Q: What chemical problem does this site pose?

A: The target, a DUF6883 domain-containing protein from Phenylobacterium sp., presents greasy strand residues alongside charged helices and loops. A nanobody must cover the nonpolar surface while accommodating the charges. All structures and binding outcomes here are computed, not measured.

Q: These are the sequences, each numbered sequentially rather than by an antibody scheme.

Target: MRLPKGELAIVDDRKVIDYLLSSTHPIGRHKAQVFKSALGLTAEGAFFFKDELRRAAIEGEAEITGQDAYGVRFRIDFQLTLNSKTAVIRSAWLSPATDQPPVFLTAFVV

Starting nanobody: DVQLQESGGGLVQAGGSLRLSCAASGSILIDYFAGWWRQAPGKEREFVARIYVGRHIYLADSVKGRFTISIDSAENTLALQMNRLKPEDTAVYYCFAIDEDSYWGQGTQVTVSS

In silico complex, binder last:
């Protein structure tokens, strides 16, 4: 299925730049190292990565991974090629119960 | 391992105020989709307020203008300031936090007497 309101999805710089691609974040630095080793993806590539995440939110195949009173969690897997390397990225999204746009939660290399 | 613990509930007269707090361990709350829901006896769970990455705030219509949600990054706590409380606000209040998984605490009772 498609992510509901995926065209309006929020991909916040705190998640991408300050967490997933940050070499200094206390927790996120471990994910940042994997993005770097697998794809050469660092904070310099943040706009590219945000654009790819937004494309996944619009065009990707979304699968429900959980549902609670606060909303529905979705998984979208997509292929990413950068620096002559290719990986499958698993992204997690939340569609809030309040009929608000979905938000990007996290991603990692599969 | 993320753990959440609510505090600050109690008995208050209508028109009064309470401040709920949610302490987190194993996570940094400002990185999360976090918020509060509540449940009164015999009723379905009701969304109250949420904050995403410390900046995208949404409040339920029933509490808008009366409640405020915030994160204290230094203490790693989520707060719900509840003003002009009504008997209809009586419920157990639960904090929640979401990333790859969802977490919630044990709840704190808020009772508003008329």
């Amino acid at each position: 299925m498609r992510l509901p309101k995926g065209e309006l999805a929020i991909v916040d710089d705190r998640k991408v730049i300050d967490y997933l691609l940050s070499s200094t974040h206390p927790i996120g630095r471990h994910k940042a190292q994997v993005f770097k080793s697998a794809l050469g993806l660092t904070a310099e590539g943040a706009f590219f990565f945000k654009d790819e995440l937004r494309r996944a939110a619009i065009e990707g195949e979304a699968e429900i991974t959980g549902q609670d009173a606060y909303g529905v969690r979705f998984r979208i897997d997509f292929q990413l090629t950068l620096n002559s390397k290719t990986a499958v990225i698993r992204s997690a999204w939340l569609s809030p119960a309040t009929d608000q746009p979905p938000v990007f939660l996290t991603a990692f290399v599969v | 391992d993320v753990q959440l613990q609510e505090s600050g509930g109690g008995l208050v007269q209508a028109g009064g105020s309470l401040r709920l707090s949610c302490a987190a361990s194993g996570s940094i709350l400002i990185d999360y989709f976090a918020g509060w829901w509540r449940q009164a006896p015999g009723k379905e769970r009701e969304f109250v307020a949420r904050i995403y990455v410390g900046r995208h705030i949404y409040l339920a219509d029933s509490v808008k203008g009366r409640f405020t949600i915030s994160i204290d990054s230094a203490e790693n706590t989520l707060a719900l300031q509840m003003n002009r409380l009504k008997p209809e606000d009586t419920a157990v209040y639960y904090c929640f936090a979401i990333d790859e998984d969802s977490y919630w605490g044990q709840g704190t009772q808020v009772t508003v007497s008329s």

Each design mutates the baseline, the best nanobody so far. In CDR2, Val53 lies against target Asp12, Arg14 and Lys15. If I introduce Val53Ser, does predicted binding go down?

A: No, it holds steady, and the baseline stays. Serine hydrogen-bonds to Asp12 and Arg14, perhaps making up for the lost packing on Arg14 and Lys15.

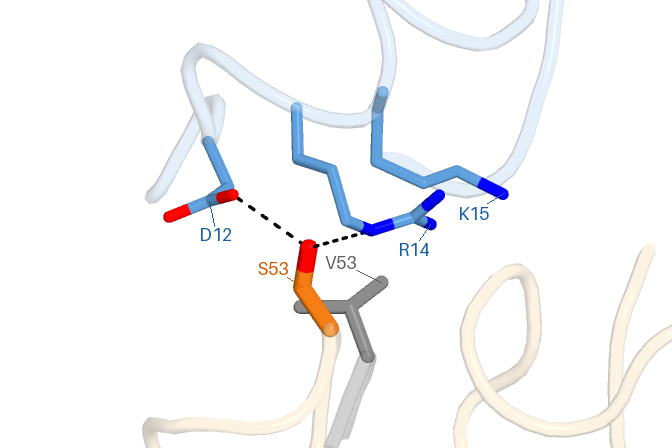
Val53Ser beside target Asp12, Arg14 and Lys15, with the old side chain gray, the new one orange and target residues blue. These views use one predicted model apiece and draw its polar contacts as dashes; the text counts only contacts that most of the models share.

Q: Tyr58 in CDR2 rests on the target's Thr98 and Gln100 loop. Is Tyr58Thr harmful or helpful?

A: Harmful, the prediction says, so it is dropped. Threonine only grazes Gln100 and is probably too short to replace the ring.

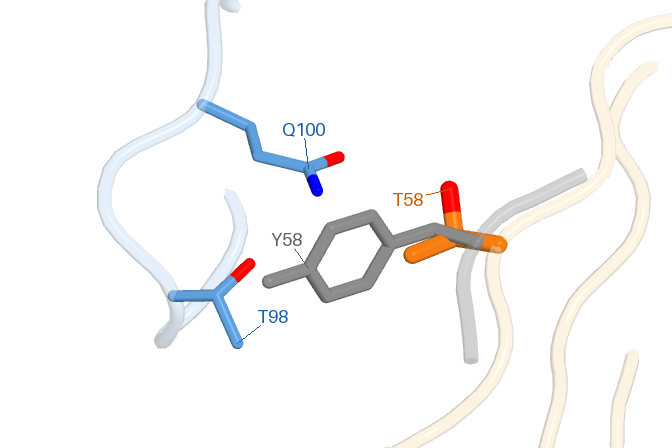
Tyr58Thr with target Thr98 and Gln100.

Q: Phe33 in CDR1 covers target Leu94, Pro96 and Val103, while Val53 meets the charged patch. Rate Phe33Tyr plus Val53Ala as positive, negative or null for affinity.

A: Positive, most likely, and this becomes the baseline. Tyrosine keeps the same hydrophobic partners. Alanine sits against Asp12, with a backbone hydrogen bond to Arg14, and the binder's Tyr52 now reaches target Ile10. A smaller residue may let CDR2 settle closer, but neither mutation can be credited alone.

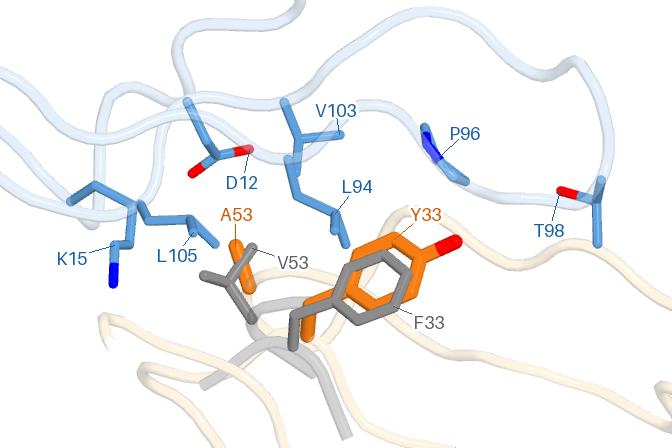
Phe33Tyr and Val53Ala with target residues including Asp12, Lys15, Leu94, Pro96 and Val103.

Q: Back at Tyr58, over target Thr98 and Gln100, does predicted binding get worse or better with Tyr58Phe?

A: Most likely neither, so tyrosine stays. Phenylalanine keeps both contacts. Together with the threonine result, this suggests that the ring matters and the hydroxyl is dispensable.

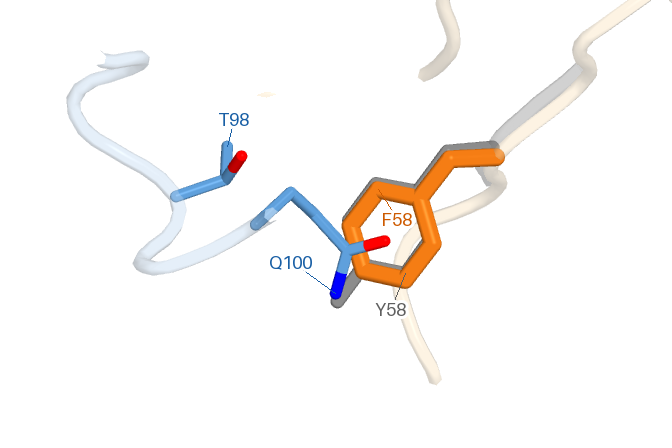
Tyr58Phe with target Thr98 and Gln100.

Q: Ile98 in CDR3 nestles against target Tyr70 and Leu94. Does Ile98Gly strengthen or weaken the modelled complex?

A: It weakens it severely and is discarded. No reliable binding arrangement emerges. Glycine presumably leaves a hydrophobic gap and makes the loop floppier.

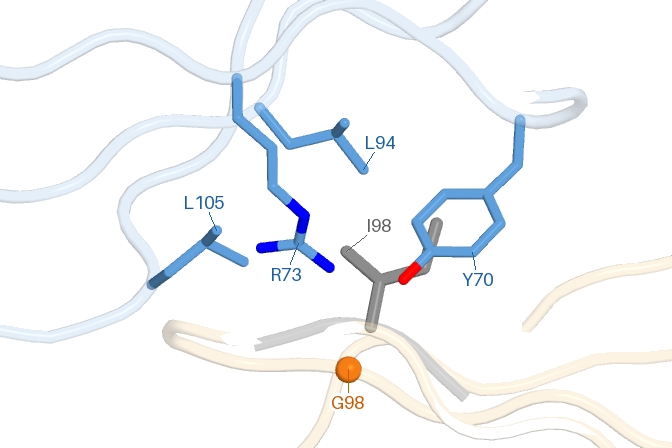
Ile98Gly with target Tyr70, Arg73, Leu94 and Leu105.

Q: Ala53 touches target Asp12, and its backbone bonds to Arg14. If I introduce Ala53Gly, does predicted binding go down?

A: Yes, it drops, so alanine stays. Glycine hardly engages either residue. The methyl group probably supplies both contact and backbone restraint.

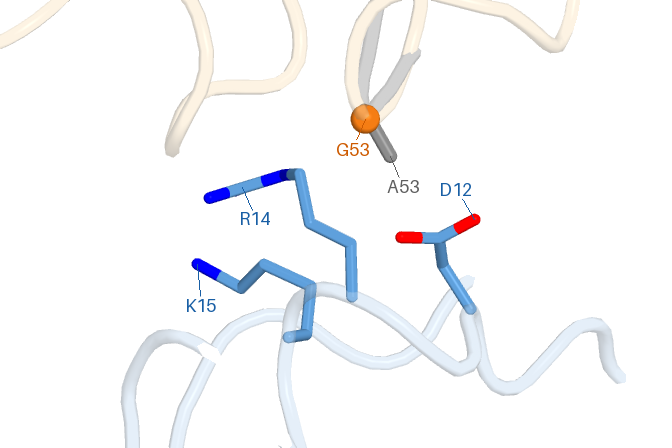
Ala53Gly with target Asp12, Arg14 and Lys15.

Q: Ile98 contacts target Tyr70 and Leu94, while its neighbor Asp99 only brushes target Arg73 and Leu105. Is Ile98Leu with Asp99Tyr harmful or helpful?

A: Neither, by prediction, and the baseline stands. Leucine adds contacts with Arg73 and Leu105, and tyrosine packs and hydrogen-bonds with target Tyr19 and Thr106. However, the binder's Ser102 loses hydrogen bonds to target Asp68 and Arg73, and its Trp104 leaves Tyr70. The gains and losses may cancel.

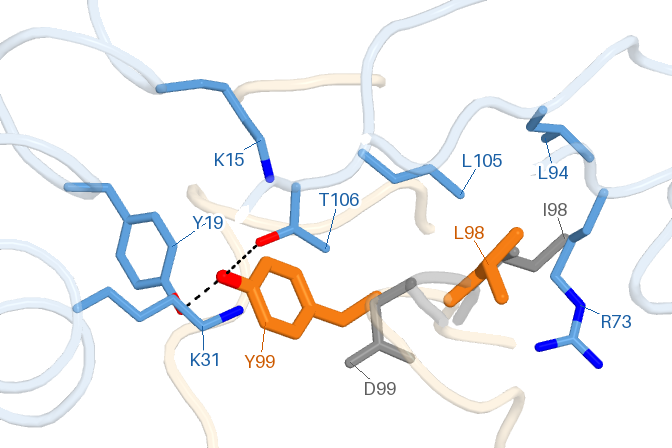
Ile98Leu and Asp99Tyr with target residues including Tyr19, Arg73, Leu94, Leu105 and Thr106.

Q: Phe96 in CDR3 leans on target Tyr70. Rate Phe96Tyr as positive, negative or null for affinity.

A: Null, most likely, so phenylalanine stays. The tyrosine makes no lasting target contact, which suggests that this ring's contact with Tyr70 contributes little.

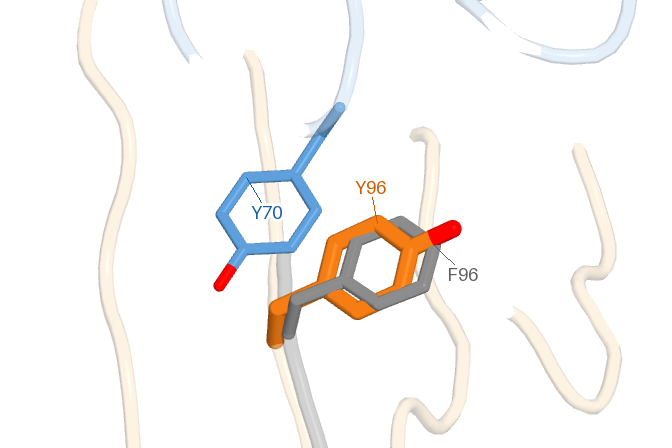
Phe96Tyr with target Tyr70.

Q: Tyr33 covers target Leu94, Pro96 and Val103. Arg55 in CDR2 forms a salt bridge with target Asp12, though near the like-charged Arg14. Does predicted binding get worse or better with Tyr33Arg plus Arg55Gln?

A: Much worse, and the pair is dropped. The nanobody has no convincing placement. Putting a charge on a greasy patch and removing a salt bridge could each hurt, and this design cannot separate them.

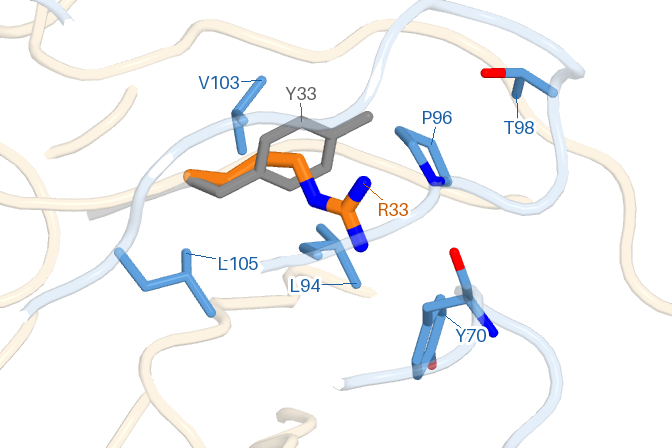
Tyr33Arg laid onto the earlier design's pose, with target residues including Leu94, Pro96 and Val103.

Q: Arg55 pairs with target Asp12, while His56 hydrogen-bonds to that aspartate and touches target Ile10. Does Arg55Gln plus His56Asn strengthen or weaken the modelled complex?

A: It weakens it, so both original residues stay. Glutamine scarcely reaches Asp12 or Arg14, and asparagine only skims Ile10. Losing both bonds to Asp12 probably outweighs any relief of repulsion from Arg14.

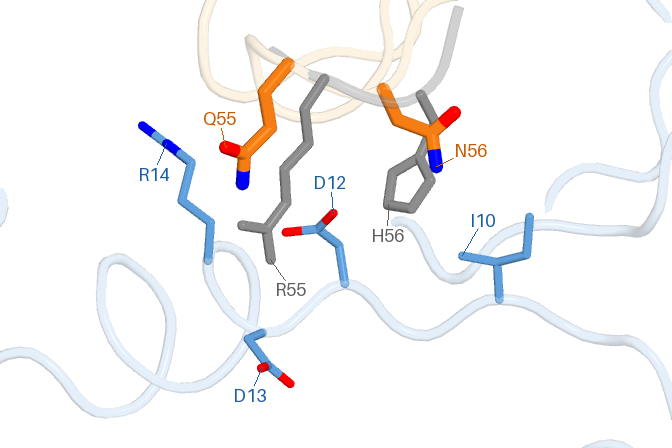
Arg55Gln and His56Asn with target Ile10, Asp12, Asp13 and Arg14.

Q: Tyr33 sits on the hydrophobic patch. Tyr52 in CDR2 spans target Ile10, Asp12, Lys15, Val103 and Phe104, hydrogen-bonding to the Phe104 backbone. If I introduce Tyr33Met and Tyr52Phe, does predicted binding go down?

A: Yes, sharply, and the baseline stays. No dependable pose is found. Methionine lacks a flat ring and phenylalanine lacks a hydrogen-bonding hydroxyl, so either or both could be responsible.

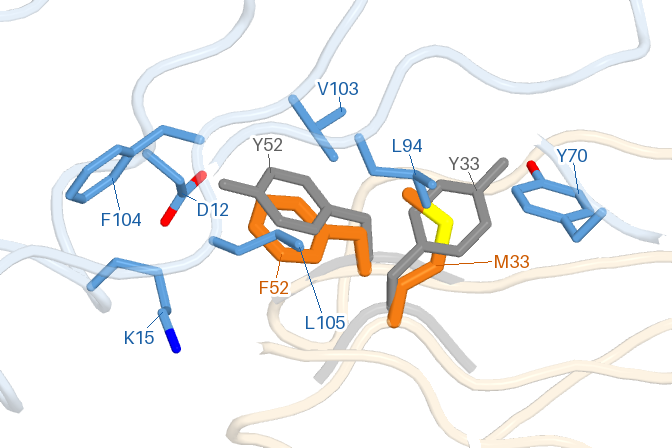
Tyr33Met and Tyr52Phe with target residues including Asp12, Lys15, Leu94, Val103 and Phe104.

Q: Ala53 sits by target Asp12 and Arg14. Is Ala53Asp harmful or helpful?

A: Very harmful, according to the prediction, so it is discarded. The complex has no well-defined arrangement. Despite the positive Arg14 and Lys15 nearby, the new carboxylate would probably crowd against Asp12 and be repelled.

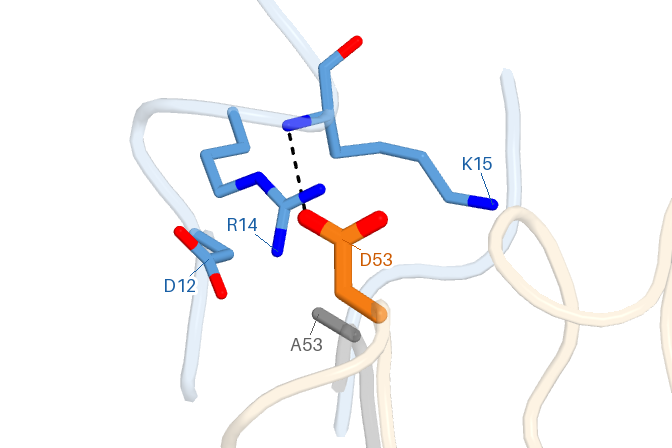
Ala53Asp with target Asp12, Arg14 and Lys15.

Q: Tyr33 contacts target Leu94, Pro96 and Val103. Rate Tyr33Gln alone as positive, negative or null for affinity.

A: Strongly negative, most likely, so tyrosine stays. Again no credible pose emerges. This isolates position 33, where a flexible polar amide seems a poor replacement for a ring over nonpolar side chains.

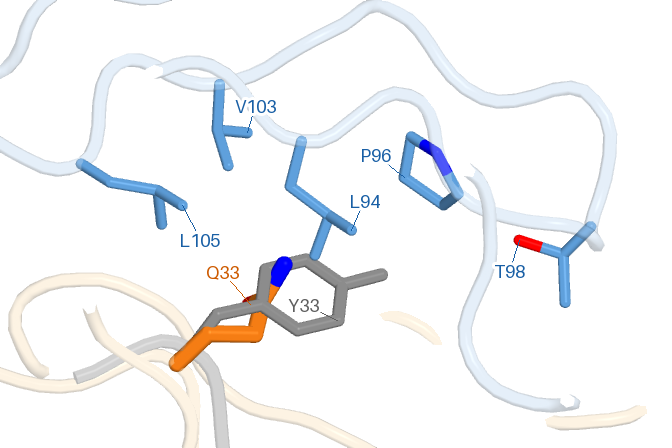
Tyr33Gln with target residues including Leu94, Pro96 and Val103.

Q: Ile98 lies against target Tyr70 and Leu94. Does predicted binding get worse or better with Ile98Val?

A: Better, most likely, making this the baseline. Valine keeps Tyr70 and trades Leu94 for Arg73. The binder's Ser102 now hydrogen-bonds to Tyr70 instead of Asp68 and Arg73, while its Trp104 bonds to Asp68. Slightly less bulk may let CDR3 reseat while retaining the hydrophobic contact that glycine lacks.

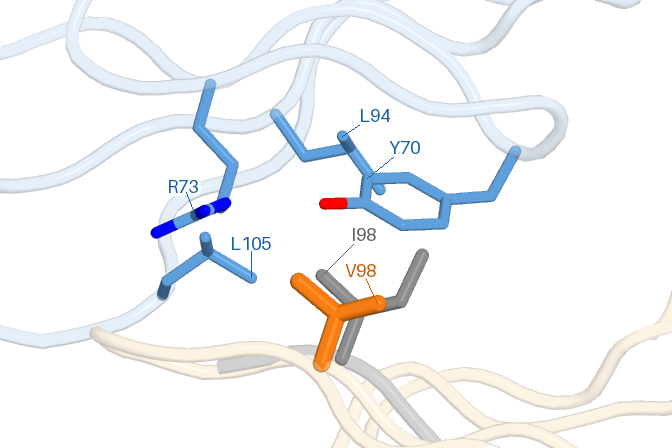
Ile98Val with target Tyr70, Arg73, Leu94 and Leu105.

Q: Tyr33 covers target Leu94, Pro96 and Val103, and Phe96 touches target Tyr70. Does Tyr33Val plus Phe96Val strengthen or weaken the modelled complex?

A: It weakens it greatly, and both are dropped. Val33 retains only Leu94, Val96 has no stable partner, and the binder's Ser102 loses Tyr70. Hydrophobicity without enough reach seems insufficient, though the two mutations' shares are unknown.

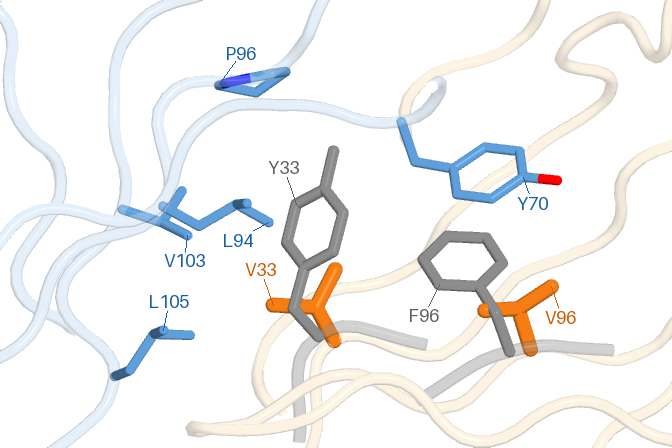
Tyr33Val and Phe96Val with target residues including Tyr70, Leu94, Pro96 and Val103.

Q: Ser102 in CDR3 touches and hydrogen-bonds to target Tyr70. If I introduce Ser102Pro, does predicted binding go down?

A: No, it goes up, and proline is kept. It packs against Tyr70 and Arg73, and the binder's framework Trp37 gains a hydrogen bond to the backbone of target Ala69. Val98 loses Tyr70 and Arg73, and Tyr33 loses Pro96, but proline's ring and a stiffer loop may more than compensate.

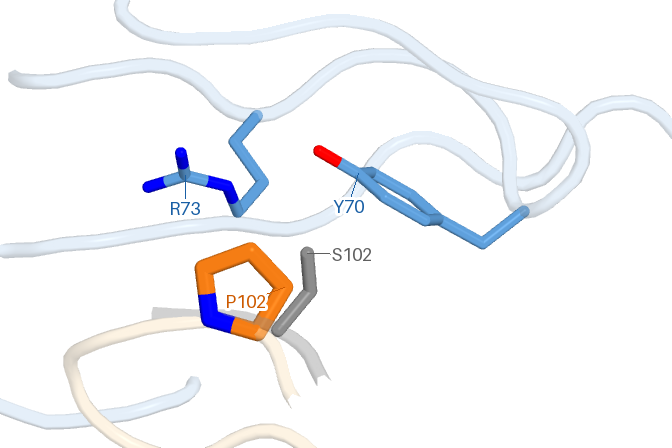
Ser102Pro with target Tyr70 and Arg73.

Q: Which design is best overall?

A: The one carrying Phe33Tyr, Val53Ala, Ile98Val and Ser102Pro. It is predicted to bind far better than the start, with a confidently modelled interface.

Final nanobody: DVQLQESGGGLVQAGGSLRLSCAASGSILIDYYAGWWRQAPGKEREFVARIYAGRHIYLADSVKGRFTISIDSAENTLALQMNRLKPEDTAVYYCFAVDEDPYWGQGTQVTVSS

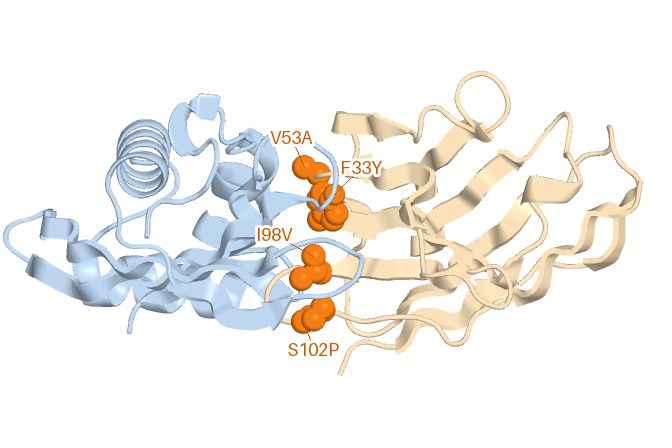
The final complex, with the target pale blue, the binder pale orange and side chains that differ from the start as orange spheres.

Q: What does this target want from a binder?

A: The predictions favor aromatic rings at binder position 33, over target Leu94 and Val103, and at 58, over target Thr98 and Gln100. Around target Asp12 they favor a small, uncharged residue such as alanine at 53, with Arg55 and His56 supplying polar bonds. Tyr52 contacts both the charged and hydrophobic patches, though its role is never isolated. In CDR3, they favor compact valine at 98 and proline at 102, the latter against target Tyr70 and Arg73.

They argue against glycine at 53 or 98, a negative charge at 53, losing the ring at 33 or 58, and giving up both Arg55 and His56.